The target is a helix-turn-helix protein from Oscillospiraceae.

Target sequence: MVKILLKKVRWEKNWTVTKVSVMSGVSHSMISDIENEKAVPTINVLCAIARGLQVPVTDLFIDTNGIQGSTKTNVDQI

Starting antibody Fv, with heavy (HC) and light (LC) chains each numbered sequentially: VH: EVQLVESGGGLIQPGGSLRLSCAASGFTFSSYDMSWVRQAPGKGLEWVSVIYDDGEIAYADSVKGRFTISRDNSKNTLYLQMSSLRAEDTAVYYCARSSSSGFQYWGQGTMVTVSS VL: DIQMTQSPFTLSASVGDRVTITCRASQSILDNLNWYQQKPGKAPKLLIYAASNLASGVPSRFSGSESGTDFTLTISSLQPEDFATYYCQQDSGNRITFGQGTKVEIK

Folding the sequences together gives this model.
């Protein structure tokens, strides 16, 4: 499962949700919904938030289960 | 079932004060943004104020400095403290649950009449 | 604040008509626009959120679209229960505004 780290990163910067909203162009309600796990952000929304926060988008999520299918070895393609 | 029930409306003289309450049930109150929206008789909808789940607050310019929104998460209750009331504050006041998917749930409204 | 200019203010229509209501934002709001229906003496009901998403339980004759800062609510074939007042509402920042409303009346 993917875990969103937006609240953690925002708190580390000591930013309010309103400041993230202003800097990213994403609505306050959408940011709040993402942080409370009531909405799953699209990649475009998460990237807009990352640009506003001035962090790489990869700072804003982690795959907690890992990618089990990451064994996309060339052997399976043969 | 989500329910929102407003109370505390009534007749008040200009310059008076009144406190509205909205009792919420059927959802995790503390996790949602909450708004007050009003509608003067025969007029359109006007957003009044929001309190976000993180405690941030915003007001419409028409009420800023006179109205105070608050919430008590232990009682699942939203409040609107109104002071320095004017005739133009006469309206039905709705509480509504806010989200990025709009105002999905509304109360029935409570009527506030400001008249001499 | 972001101004929401709704048109027309009043619309007369017959059952079966295609009805179009327009809402213009004074600046970019992306897709942060919702549509509501309100009948006399009732609270508003959410129809469309995020410009084009149909709310739960709303008939498929309702649809929403956007082009730049122009937003449109369409009722493809007006039904007797659709005579009501319709509002657009923006939620782009931490301040919220409604359009003035469009009353849809029987012709």
């Amino acid at each position: 499962m993917v875990k969103i780290l937006l609240k953690k990163v925002r708190w580390e910067k000591n930013w309010t949700v309103t400041k993230v909203s202003v800097m990213s162009g994403v609505s306050h309600s959408m940011i709040s919904d993402i942080e409370n796990e009531k909405a799953v952000p699209t990649i475009n929304v998460l990237c807009a938030i990352a640009r506003g926060l001035q962090v790489p988008v990869t700072d804003l999520f982690i795959d907690t289960n890992g990618i089990q299918g990451s064994t996309k070895t060339n052997v399976d393609q043969i | 079932e989500v329910q929102l029930v407003e109370s505390g409306g009534g007749l008040i003289q200009p310059g008076g004060s009144l406190r509205l309450s909205c009792a919420a049930s059927g959802f995790t109150f503390s996790s949602y943004d909450m708004s007050w929206v009003r509608q003067a008789p025969g007029k359109g909808l006007e957003w009044v104020s929001v309190i976000y789940d993180d405690g941030e607050i915003a007001y419409a310019d028409s009420v800023k400095g006179r109205f105070t929104i608050s919430r008590d998460n232990s009682k699942n209750t939203l409040y609107l403290q109104m002071s320095s009331l004017r005739a133009e504050d006469t309206a039905v006041y709705y509480c509504a649950r806010s989200s990025s998917s709009g105002f999905q749930y509304w109360g029935q409204g409570t009527m506030v009449t400001v008249s001499s | 604040d972001i101004q929401m200019t709704q048109s027309p203010f009043t619309l007369s229509a017959s059952v079966g008509d295609r009805v179009t209501i327009t809402c213009r934002a004074s600046q970019s709001i992306l897709d942060n626009l919702n549509w509501y229906q309100q009948k006399p003496g009732k609270a508003p009901k959410l129809l469309i959120y995020a410009a084009s998403n149909l709310a739960s339980g709303v008939p498929s004759r309702f649809s929403g679209s956007e082009s730049g800062t122009d937003f449109t609510l369409t009722i493809s074939s007006l039904q007797p229960e659709d005579f009501a007042t319709y509002y657009c509402q923006q939620d782009s920042g931490n301040r919220i505004t409604f359009g003035q409303g469009t009353k849809v009346e029987i012709k």

All structures here are computational predictions, and every effect is assessed at the modelled interface rather than measured.

## HC D33E + LC N32D

Predicted binding is weaker for HC D33E + LC N32D than for the starting design, which remains the parent sequence. HC D33 in CDR-H1 and LC N32 in CDR-L1 originally graze target S29 and S27, respectively. The mutant cannot be placed reliably, so the longer HC side chain and the added LC charge both remain possible causes.

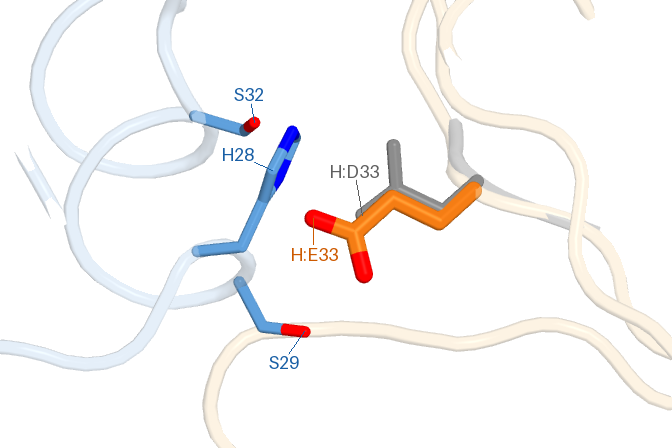
HC D33E is overlaid on the parent pose near target H28, S29 and S32, with the old side chain gray, the new one orange and target residues blue. The close-ups each come from a single predicted structure, whose polar contacts are dashed; the description keeps to bonds found in a majority of the models.

## LC L30I

LC L30I gives stronger predicted binding and becomes the parent sequence. In CDR-L1, leucine brushes only target G25, whereas isoleucine lightly touches target S24, G25, V26, V45 and A48. Branching closer to the backbone may suit this partly hydrophobic patch.

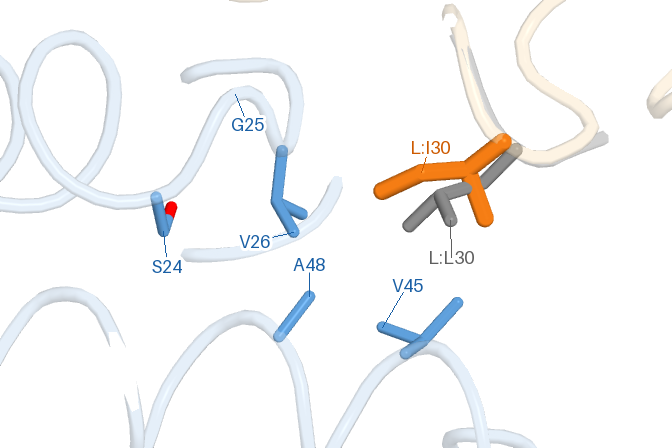
LC L30I is shown in the mutant pose near target S24, G25, V26, V45 and A48.

## HC E56H

With HC E56H, predicted binding is much weaker. The parent's CDR-H2 glutamate hydrogen bonds to target H28 and to both the side chain and backbone of target T18. The mutant has no dependable pose, plausibly because histidine cannot reproduce the carboxylate's reach and acceptor geometry.

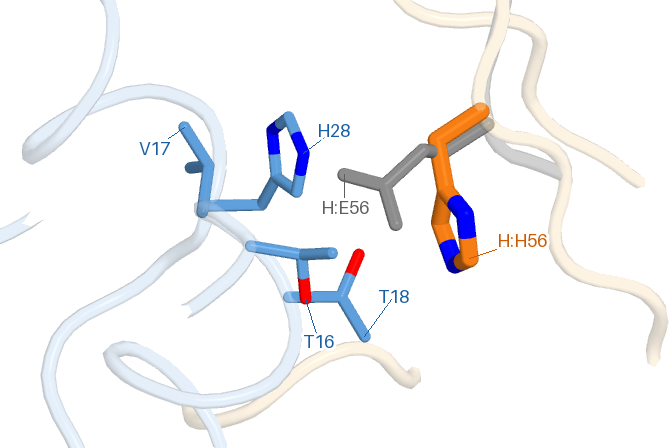
HC E56H is shown with target T16, V17, T18 and H28.

## HC D33S + HC Y52L

The mutant HC D33S + HC Y52L has far weaker predicted binding. In the parent, HC D33 hydrogen bonds to target S29, and HC Y52 in CDR-H2 rests against target H28. Shortening the first and removing the ring of the second could each disturb recognition of this helix, but the mutant's placement is too uncertain to tell.

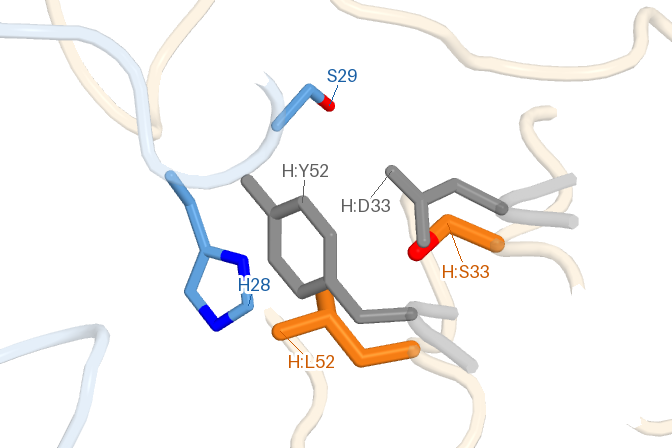
HC D33S + HC Y52L is overlaid on the parent pose near target H28 and S29.

## HC Y52F

HC Y52F makes predicted binding much weaker, and no reliable pose emerges. Phenylalanine keeps the ring that lies against target H28 and lacks only the hydroxyl. That group therefore appears to matter, although the parent shows no hydrogen bond from it to the target that would explain why.

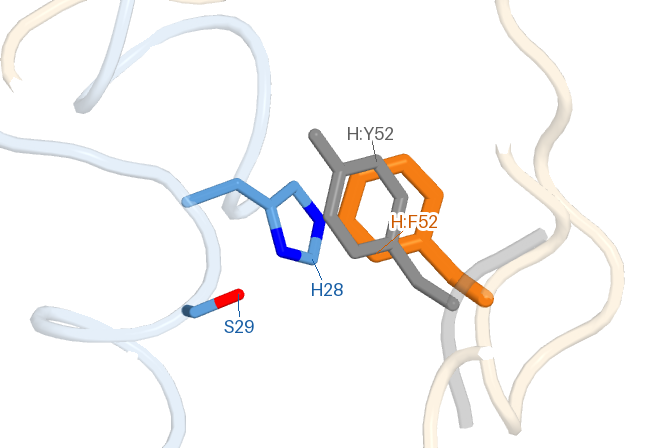
HC Y52F is overlaid on the parent pose beside target H28 and S29.

## LC N32R

Predicted binding is far weaker with LC N32R. In the current parent, the asparagine hydrogen bonds to the backbone of target G25. The mutant's pose is unresolved, but a long, charged arginine may fit poorly where a compact amide meets the target loop.

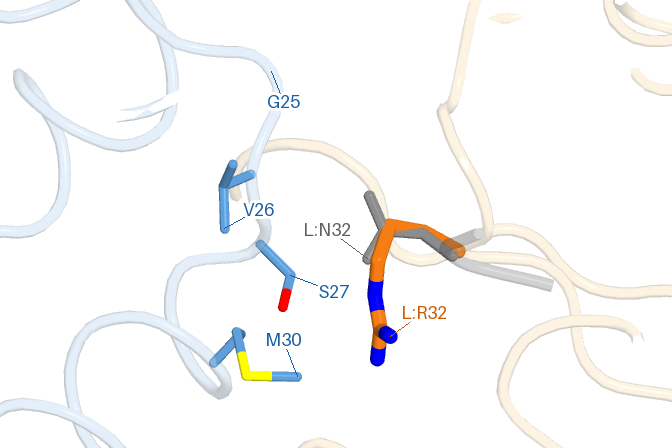
LC N32R is shown with target G25, V26, S27 and M30.

## LC G93A

LC G93A yields stronger predicted binding and is carried forward. This CDR-L3 position keeps its backbone-to-backbone hydrogen bond with target G25. The bond to target S21 shifts from its backbone to that of LC N94, while LC N32 loses its bond to target G25. These exchanges do not clearly explain the gain, though alanine may help by restricting the loop's flexibility.

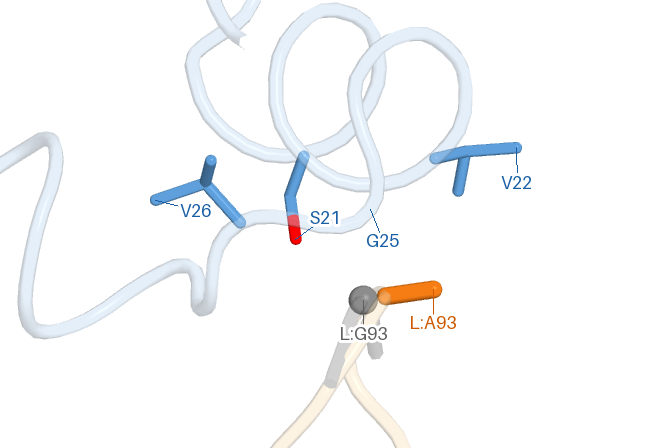
LC G93A is shown with target S21, V22, G25 and V26.

## LC S92L + LC N94H

For LC S92L + LC N94H, predicted binding is much weaker. In the parent's CDR-L3, LC S92 hydrogen bonds to the backbone of target G25, and the LC N94 backbone bonds to target S21. Leucine has no hydroxyl and both replacements add bulk, but without a trustworthy pose neither can be singled out.

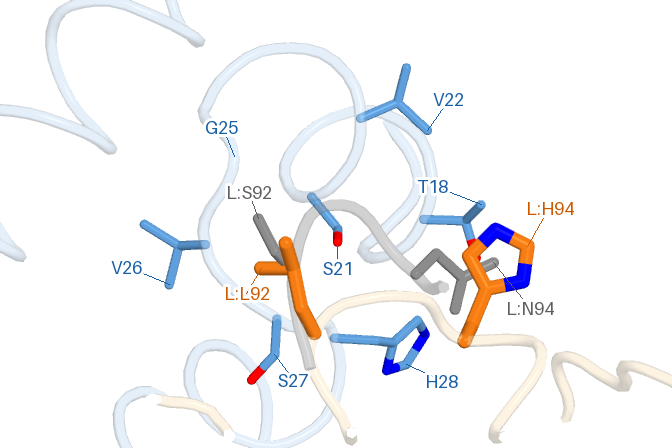
LC S92L + LC N94H is shown near target T18, S21, V22 and G25 to H28.

## LC N32Q + LC A93W

Predicted binding is stronger with LC N32Q + LC A93W, and this mutant becomes the parent sequence. Where LC N32 only skims the target loop, glutamine hydrogen bonds to the backbone at target G25 and S27 and lies against V26. LC W93 keeps the backbone bond to target G25 while covering S24 and G25, and LC N94 gains contact with target V22. The longer amide and the broad ring may both contribute.

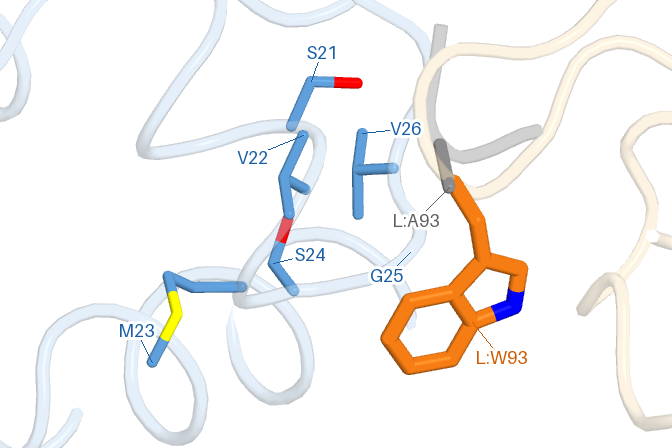
LC A93W is shown beside target S21 to V26.

## LC D91N + LC N94Y

LC D91N + LC N94Y leads to weaker predicted binding. Replacing the CDR-L3 aspartate with its neutral amide loosens contact with target S27. LC Y94 retains contact with target V22, reaches T18 and bonds to S21 through its backbone. These additions may fail to offset the change at LC position 91, although the two effects are not separated.

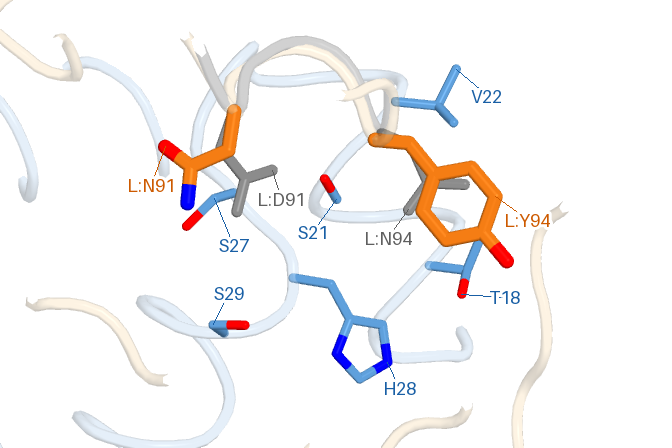
LC D91N + LC N94Y is shown with target T18, S21, V22, S27, H28 and S29.

## HC Y52Q + HC D54L

The CDR-H2 pair HC Y52Q + HC D54L has much weaker predicted binding. Glutamine stays against target H28 and adds hydrogen bonds to it and to target T18. However, leucine loses the aspartate's bond to target H28 and finds no stable partner, while HC E56 no longer nestles against target T18. The new bonds seem insufficient to replace the original arrangement of ring and carboxylates.

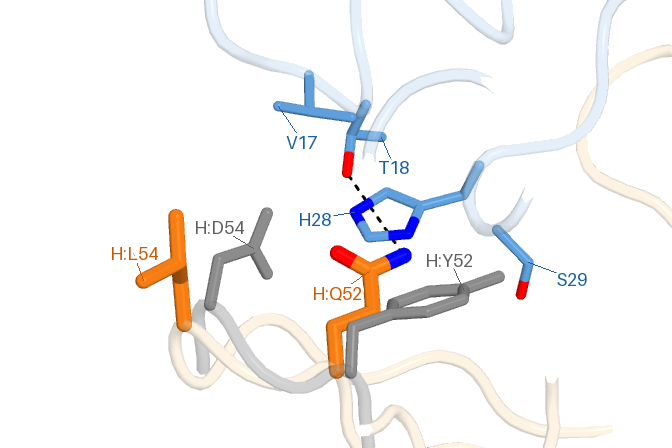
HC Y52Q + HC D54L is shown with target V17, T18, H28 and S29.

## HC S99N + LC W93Y

HC S99N + LC W93Y gives stronger predicted binding, and both mutations enter the parent sequence. HC position 99 in CDR-H3 is only marginally in contact with target S29 and D33, before and after. LC Y93 gives up target S24 but keeps both its packing and its backbone bond at target G25. HC E56 trades packing against target T18 for T16 and gains a bond to the V17 backbone, while LC N94 moves from target V22 to T18. The benefit may come from this slight reseating of the interface.

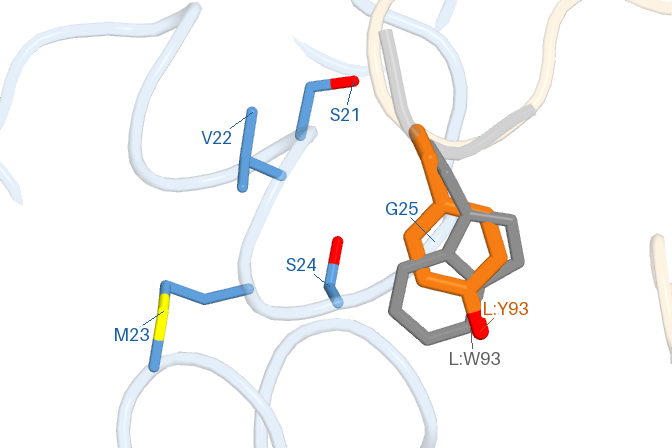
LC W93Y is shown beside target S21 to G25.

## HC D54S + LC Q32E

Predicted binding becomes far weaker with HC D54S + LC Q32E. Serine barely reaches target H28, losing the aspartate's hydrogen bond. Glutamate resembles glutamine in shape but cannot donate hydrogen bonds, which may explain why the backbone bonds to target G25 and S27 disappear. LC N94 also loses packing against target S21, and closer contact of LC I30 with target V45 and A48 does not compensate.

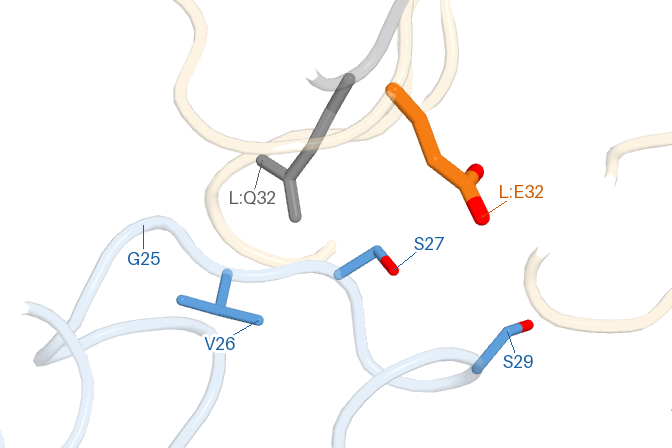
LC Q32E is shown with target G25, V26, S27 and S29.

## LC D91W + LC Y93W

With LC D91W + LC Y93W, predicted binding is much weaker. LC W91 contacts target S27 as aspartate does, and LC W93 regains target S24. HC E56 gains a hydrogen bond to target H28 but loses its packing against T16 and H28 and its bond to the V17 backbone. Because LC W93 appears in an earlier improved mutant, the bulk or lost charge at LC position 91 is the likelier cause, though this is not isolated.

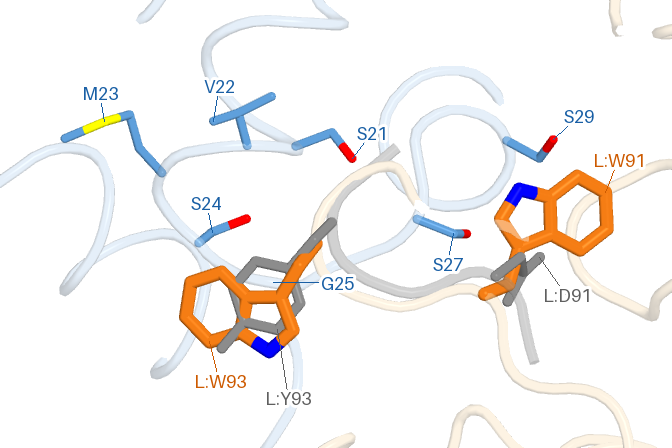
LC D91W + LC Y93W is shown with target S21 to G25, S27 and S29.

## HC E56Y + HC S100L

HC E56Y + HC S100L results in far weaker predicted binding. Tyrosine lies against target T18 but loses the glutamate's hydrogen bonds to target V17 and T18. In CDR-H3, leucine reaches target A39 and keeps the backbone bond to target D33, but loses the bond made by the serine hydroxyl. HC S31, D33 and D53 also lose their bonds to target K38, S29 and S32, respectively. New bonds from HC Y32 to target K38 and HC D33 to target H28 apparently cannot repair this polar network.

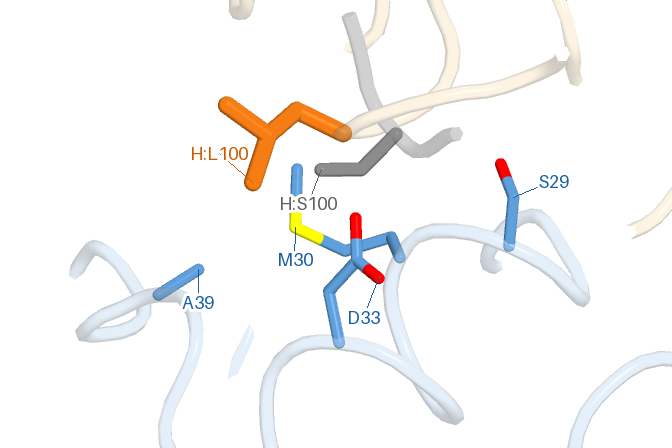
HC S100L is shown with target S29, M30, D33 and A39.

## What the predictions favor

The best design carries HC S99N + LC L30I + LC N32Q + LC G93Y. Its interface is modelled with confidence, and its predicted binding is much stronger than that of the starting design.

Final sequence: VH: EVQLVESGGGLIQPGGSLRLSCAASGFTFSSYDMSWVRQAPGKGLEWVSVIYDDGEIAYADSVKGRFTISRDNSKNTLYLQMSSLRAEDTAVYYCARSNSSGFQYWGQGTMVTVSS VL: DIQMTQSPFTLSASVGDRVTITCRASQSIIDQLNWYQQKPGKAPKLLIYAASNLASGVPSRFSGSESGTDFTLTISSLQPEDFATYYCQQDSYNRITFGQGTKVEIK

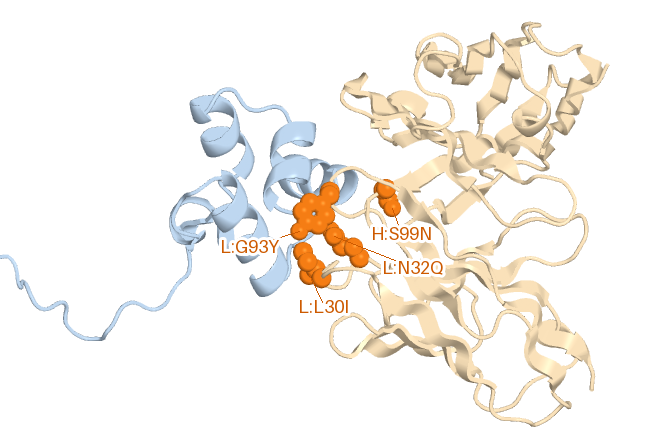
The final complex is shown with the target pale blue, the binder pale orange and side chains that differ from the start as orange spheres.

On the heavy chain, the predictions favor preserving a polar network around target T18 and the helix from H28 to D33. The clearest preferences, from single mutations, are tyrosine at HC position 52 and glutamate at HC position 56. Mutation pairs also support keeping HC D33 for target S29, HC D54 for target H28 and the small hydroxyl side chain of HC S100 for target D33.

On the light chain, they favor a close fit around the target's G25 to S27 loop. This means isoleucine at LC position 30, a long neutral amide at 32, and an aromatic residue at 93 that retains the backbone bond to target G25. LC D91, S92 and N94 are best kept, although each is changed only in pairs.

The predictions disfavor charge at LC position 32, even conservative replacement of HC Y52, and trading hydrogen-bonding side chains for hydrophobic bulk. New contacts are not enough in themselves, since several mutants gain them and still have weaker predicted binding.